Target, a DNA-binding protein of the excisionase family from Bacillota: MDKKLLRLPEVAEILDLKEDRVYALAREGILPVIHVGRQLRVDPDKLLEWIDNGGKAFDGGWKKSS

Starting design, a minibinder of 79 residues: PKSPMEEALEDVERMAEEQGKPELREVARRLREAGSPEEALRILSRIMKEEENMSEDRLYFLDYAMDMMEEAAAAEAAQ

Modelled complex:
């Protein structure tokens, strides 16, 4: 289909952050990361929602509502 | 000037130190001993494939380390 999932280095480029910062956000559960097996991905639509929410996890993190 | 491999190793070692976990520092040590980005990537790929109960902290660290080693390999190939 047309949707492409992002790798964490690509998210860092989009956000203009150093990679180590993005990996920290992911590790802390702040960034909306998807696990595809042992690979880490971010849905670009969820990234945009995260940006609109001020760059923080939603209530209860991403486990409560997508 | 530092080589791409040395820069990548420093970044990986810094992340391991920031988390303060001996198992991450052990991985960083093995990568430094690998001597090249290609050998480091082999080590990382083996851990990703064979380790049965990988913690999230370790998974995120390994993903970061693989990216740093891939960048180092690409930079060395461009020289």
């Amino acid at each position: 289909m047309d949707k492409k999932l992002l790798r964490l280095p690509e998210v860092a480029e989009i956000l203009d952050l150093k990679e180590d910062r993005v990996y920290a956000l992911a590790r802390e559960g702040i960034l909306p990361v998807i696990h595809v097996g042992r690979q880490l991905r971010v849905d670009p639509d969820k990234l945009l929602e995260w940006i609109d929410n001020g760059g923080k996890a939603f209530d209860g993190g991403w486990k409560k509502s997508s | 000037p530092k080589s791409p491999m040395e820069e990548a190793l420093e970044d990986v070692e810094r992340m391991a130190e920031e988390q303060g976990k001996p198992e991450l520092r052990e991985v960083a040590r093995r990568l430094r001993e690998a001597g090249s980005p290609e050998e480091a990537l082999r080590i990382l790929s083996r851990i990703m494939k064979e380790e049965e109960n990988m913690s999230e902290d370790r998974l995120y660290f390994l993903d970061y380390a693989m990216d740093m080693m891939e960048e180092a390999a690409a930079a060395e190939a461009a020289q």

The site on the target combined a helical surface, including P9, E19, D20, Y23, A26 and R27, with the strand residues H35 and L40 and the loop residue R38. The binder laid its fourth helix across this site, while its first helix reached the target's D20 and R27, and its third helix and the following loop met R38. All structures and outcomes described here came from computation, and nothing was measured.

The first step changed the binder's Q to T at position 19, Y to F at 60 and D to N at 63. Q19 had rested on the target's R27; Y60 had lain against A26, R27 and L40 and hydrogen-bonded to H35; D63 had touched L40 and hydrogen-bonded to Y23. The variant ranked far lower than the starting design, which remained the current lead. T19 made no lasting contact and F60 lost the target's H35, while N63 formed backbone-mediated hydrogen bonds with Y23 and R38. The new bonds apparently could not offset the losses.

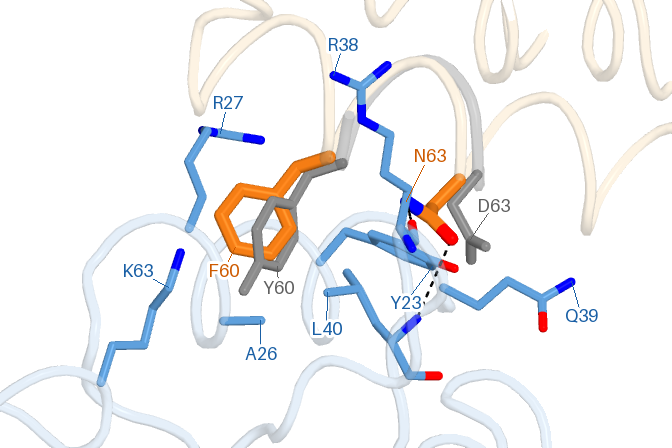
Y to F at 60 and D to N at 63, with old side chains gray, new ones orange, and target residues including Y23, R27, R38 and L40 blue. Dashes in these pictures mark polar contacts in a single prediction; the text goes by what most predictions agree on, which may be fewer bonds.

The second step substituted D to S at position 57, Y to F at 64 and E to Q at 71, all in the fourth helix. D57 had touched the target's R27, Y64 had covered E19, D20 and Y23, and E71 had sat near the like-charged E19. Predicted affinity was higher, and this design became the current lead. S57 only grazed R27, F64 kept the tyrosine's partners, and Q71 hydrogen-bonded to E19. Relieving repulsion or shedding a hydroxyl that was costly to bury may have helped.

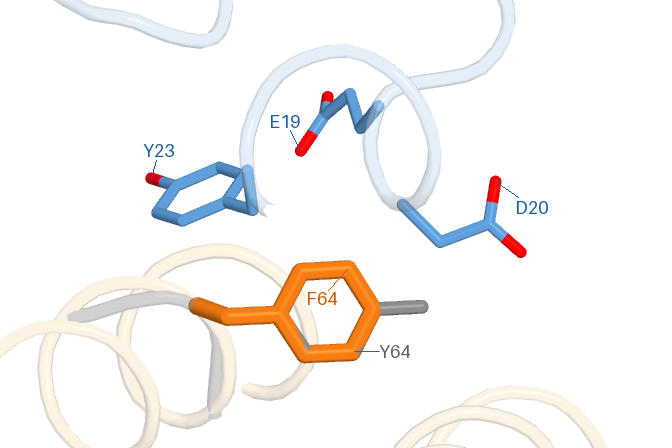
Y to F at 64, beside the target's E19, D20 and Y23.

Next came E to I at position 52, L to F at 59 and F to Y at 64. The loop residue E52 had shared a backbone hydrogen bond with the target's R38, L59 had leaned on R38 and L40, and F64 on E19, D20 and Y23. The result scored far below the current lead and could not be placed reliably on the target. Since the starting design had accommodated Y64, that reversal alone seemed an incomplete explanation.

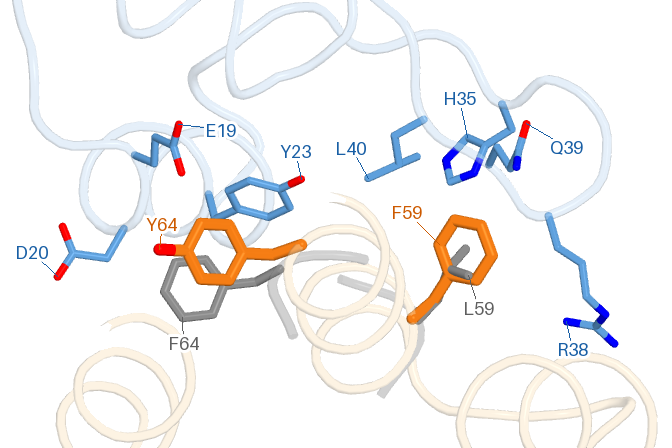
F to Y at 64 and L to F at 59, with the target's E19, D20, Y23, R38 and L40.

The fourth step combined Q to E at position 19, E to P at 52 and Y to F at 60. Q19 had contacted the target's R27, E52 had bonded to R38, and Y60 to H35. This design ranked far lower. The binder's E18 and new E19 formed salt bridges with R27, and its E56 hydrogen-bonded to H35. However, F60 lacked the hydroxyl for its own bond, and P52 and M54 largely withdrew from the target's R38, perhaps because proline reshaped the loop.

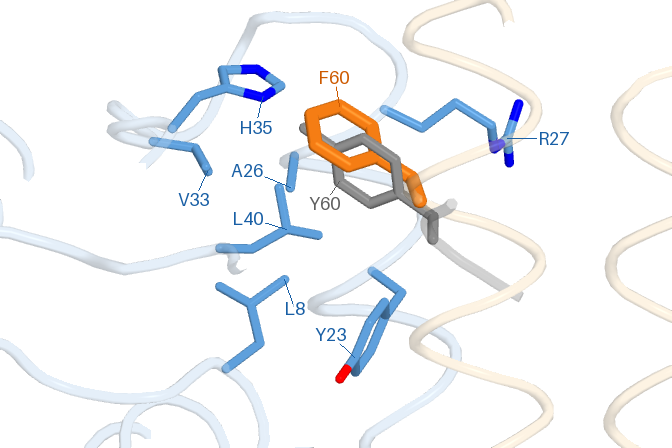
Y to F at 60, among the target's A26, R27, V33, H35 and L40.

In the fifth step, the substitutions were M to K at position 15, Q to E at 19 and D to V at 67. M15 had touched the target's D20 and Q19 its R27; D67, lying against P9 and near E19, had formed a salt bridge with R7. Predicted affinity was far lower. No dependable binding arrangement emerged, leaving the cause open.

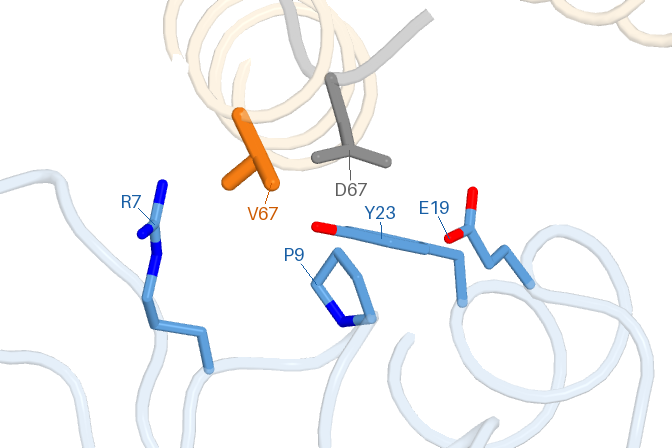
D to V at 67, near the target's R7, P9, E19 and Y23.

The sixth step introduced E to D at position 56, D to T at 67 and E to T at 70. E56 had rested on the target's H35, D67 had paired with R7, and E70 had only brushed R7. The variant scored far below the current lead. Its placement was uncertain, and no single substitution could be blamed.

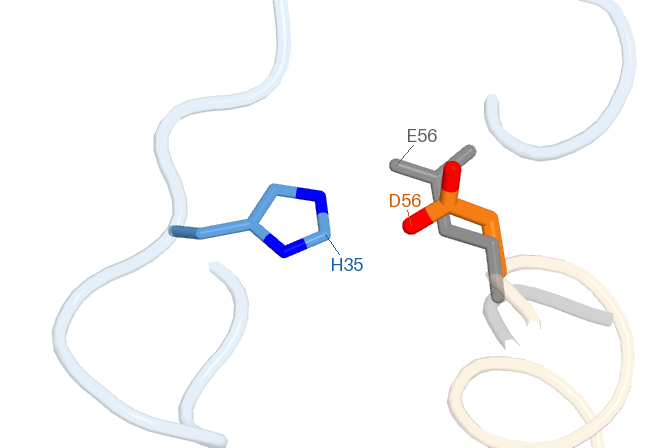
E to D at 56, overlaid on the earlier design's pose beside the target's H35.

The seventh step made Q to I at position 19, D to L at 63 and M to K at 68. On the target, these residues had respectively touched R27, hydrogen-bonded to Y23 and lain against E19. The design ranked far lower, without a well-defined complex. A leucine side chain cannot accept the bond from Y23, which was one possible cause.

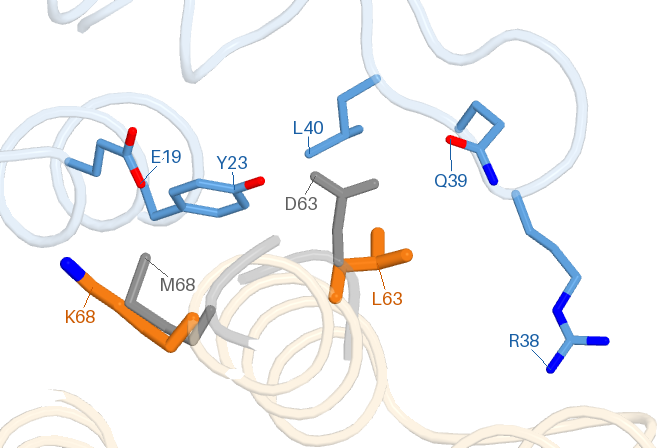
D to L at 63 and M to K at 68, with the target's E19, Y23, R38 and L40.

E to Q at position 51, D to S at 67 and M to F at 68 followed. E51 had made a backbone hydrogen bond with the target's R38, D67 had paired with R7, and M68 had contacted E19. Predicted affinity was much lower than the current lead's, and the modelled complex was too uncertain to show why.

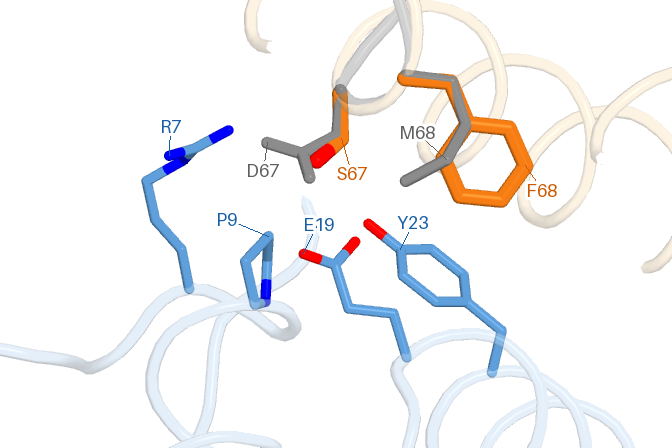
D to S at 67 and M to F at 68, overlaid on the earlier pose with the target's R7, P9, E19 and Y23.

The ninth step brought together E to P at position 52, Y to F at 60 and D to N at 63, whose original residues had hydrogen-bonded with the target's R38, H35 and Y23, respectively. It scored far below the current lead and yielded no trustworthy geometry. Disturbing polar contacts across the site at once may have left too little to orient the binder.

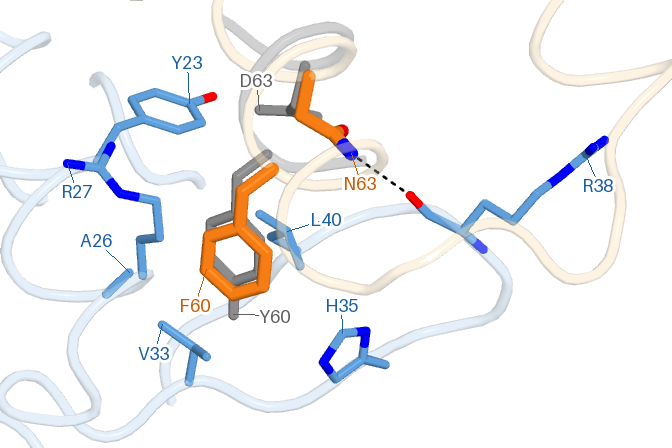
Y to F at 60 and D to N at 63, with the target's Y23, R27, H35, R38 and L40.

The tenth step changed E to H at position 56, D to T at 67 and Q to E at 71. E56 had lain on the target's H35, D67 had paired with R7 while close to E19, and Q71 had hydrogen-bonded to E19. The variant ranked higher and became the current lead. H56 now lay against the target's R27 and hydrogen-bonded to its backbone. T67 kept P9 and gained a hydrogen bond to Y23, giving up both the salt bridge and the charge near E19. Together these changes may have outweighed the repulsion restored at position 71, although T67 had not been sufficient in the sixth step.

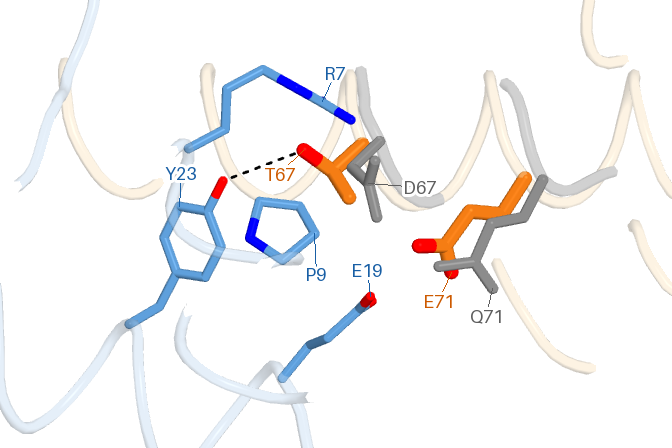
D to T at 67 and Q to E at 71, beside the target's R7, P9, E19 and Y23.

The eleventh step comprised Q to I at position 19, E to K at 33 and T to D at 67. Q19 had touched the target's R27 and T67 its P9 and Y23, whereas E33, in the binder's second helix, had no stable partner on the target. Predicted affinity was far lower, and the binder found no reliable position. Returning an acid near the target's E19, with E71 also present, may have contributed.

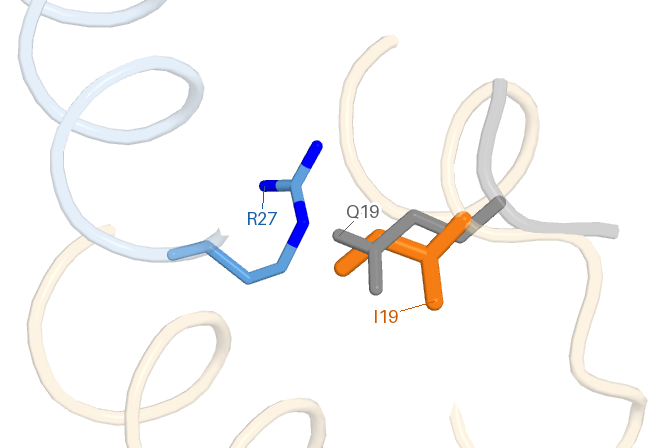
Q to I at 19, overlaid on the earlier pose beside the target's R27.

In the twelfth step came M to A at position 15, F to L at 64 and E to R at 71. M15 had contacted the target's D20, F64 had spanned E19, D20 and Y23, and E71 had faced E19. The design scored far below the current lead. R71 formed a salt bridge with E19, but A15 lost contact and L64 retained only Y23. The lost packing probably cost more than the charge pair returned.

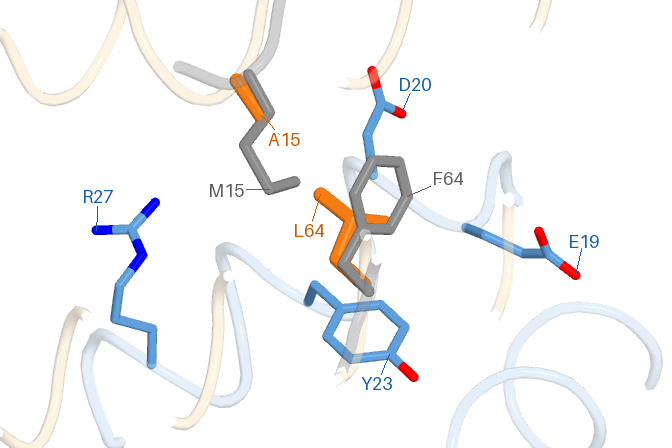
F to L at 64 and M to A at 15, with the target's E19, D20, Y23 and R27.

The thirteenth step substituted M to F at position 48, Y to V at 60 and E to M at 71. M48 had held the target's R38 through packing and a backbone hydrogen bond, Y60 had bonded to H35, and E71 had neighboured E19. This variant ranked far lower. F48 preserved the R38 contacts and M71 rested on E19, while V60 touched Y23, A26, R27 and L40 but missed H35. The binder's H56 shifted its hydrogen bonding from R27 to A26 and H35, apparently without making up for the tyrosine.

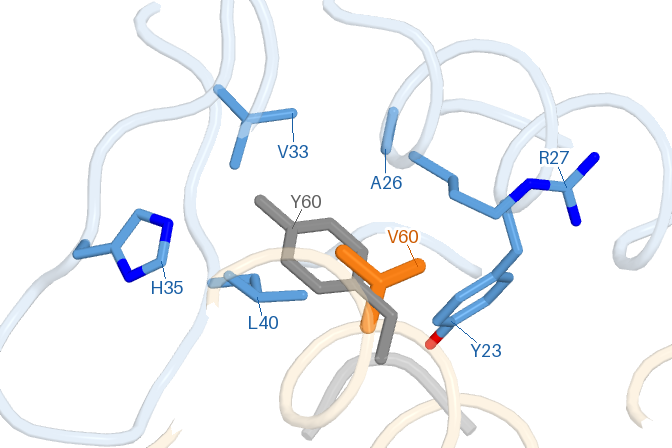
Y to V at 60, among the target's Y23, A26, R27, V33, H35 and L40.

The fourteenth step made H to E at position 56, T to I at 67 and E to L at 71. H56 had hydrogen-bonded to the target's R27 backbone and T67 to Y23, with E71 near E19. Predicted affinity was much lower. E56 bonded to H35 instead, I67 kept only P9, and L71 scarcely reached E19. Losing the earlier hydrogen bonds plausibly mattered, despite a new salt bridge between the binder's E70 and the target's R7.

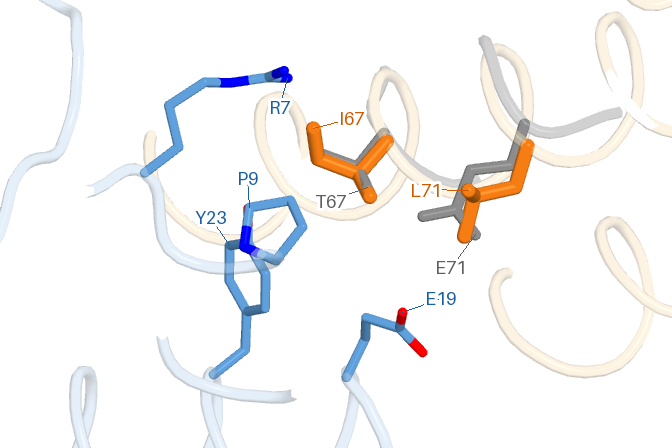
T to I at 67 and E to L at 71, near the target's R7, P9, E19 and Y23.

The fifteenth step joined E to D at position 18, E to W at 51 and F to Y at 64. E18 had formed a salt bridge with the target's R21 close to D20, E51 had bonded to R38, and F64 had covered E19, D20 and Y23. The outcome was a design scoring far below the current lead, with no credible arrangement from which to read a cause.

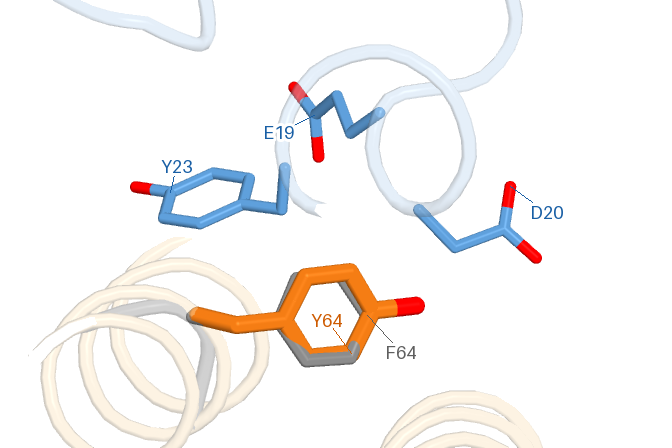
F to Y at 64, overlaid on the earlier pose with the target's E19, D20 and Y23.

The sixteenth step introduced L to Y at position 59, D to E at 63 and T to F at 67. L59 had leaned on the target's R38, while D63 and T67 had hydrogen-bonded to Y23. The variant ranked far lower, and its position on the target was unresolved. Every replacement was larger, so crowding along the helix face was a possible reason.

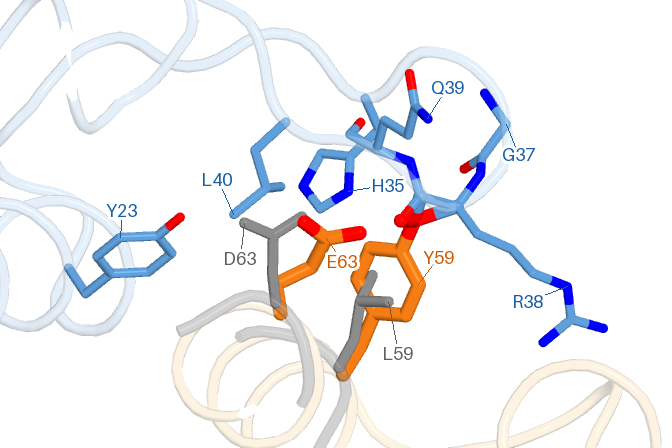
L to Y at 59 and D to E at 63, with the target's Y23, H35, R38 and L40.

The seventeenth step changed M to Y at position 48, Y to F at 60 and E to K at 71. M48 had engaged the target's R38, Y60 had bonded to H35, and E71 had lain near E19. Predicted affinity was far lower. Y48 kept R38 and K71 formed a salt bridge with E19, but F60 packed without the H35 hydrogen bond. The binder's E52 also lost its bond to R38, and H56 its packing against R27, so the missing hydroxyl was a likely contributor rather than an isolated cause.

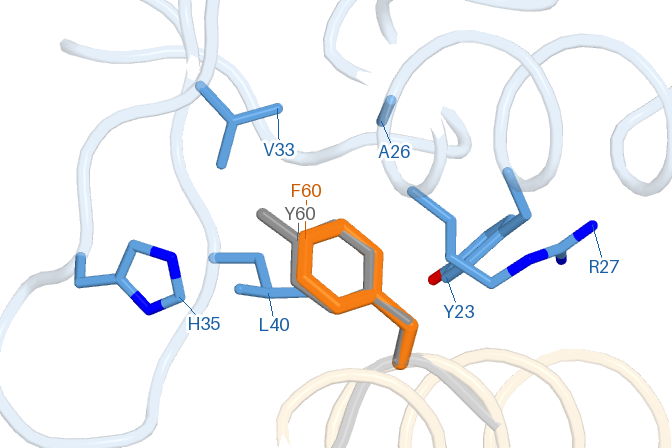
Y to F at 60, among the target's Y23, A26, R27, V33, H35 and L40.

The best design overall was the one from the tenth step: PKSPMEEALEDVERMAEEQGKPELREVARRLREAGSPEEALRILSRIMKEEENMSHSRLYFLDFAMTMMEEAAAAEAAQ

It ranked far higher than the starting design and had a confidently predicted interface. It carried E to H at position 56, D to S at 57, Y to F at 64 and D to T at 67, with position 71 back at its original E.

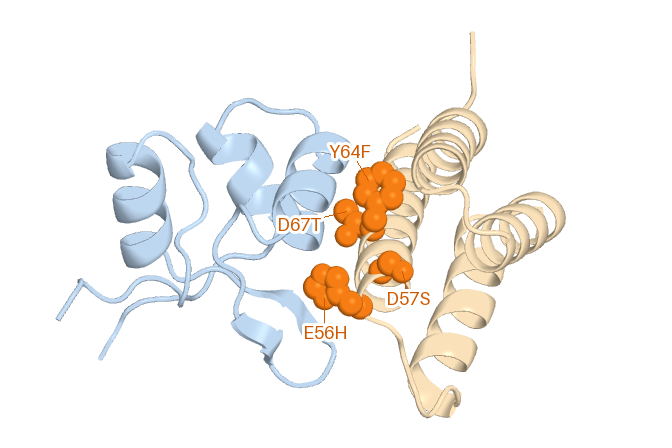
The whole final complex, with the target pale blue, the binder pale orange and side chains that differ from the start as orange spheres.

Because substitutions always came in groups, the preferences of single positions remained inferences. The predictions favored a binder whose fourth helix carried the interface through aromatic packing and well-placed hydrogen bonds. They favored tyrosine at 60, with its ring against the target's A26, R27 and L40 and its hydroxyl available to H35, and phenylalanine at 64 across E19, D20 and Y23. Short polar side chains, aspartate at 63 and threonine at 67, suited the target's Y23, and histidine at 56 reached the R27 backbone. On the flanks, the binder's M15, E18 and Q19 met the target's D20, R21 and R27, while its M48, E51, E52, M54 and L59 gathered around R38.

The predictions disfavored designs that removed the hydroxyl at 60, gave up a ring at 60 or 64, placed purely hydrophobic side chains at 63 or 67, or altered the loop at 51 or 52. A positive charge at 71 paired with the target's E19, but it did not rescue designs that had lost packing or hydrogen bonds elsewhere.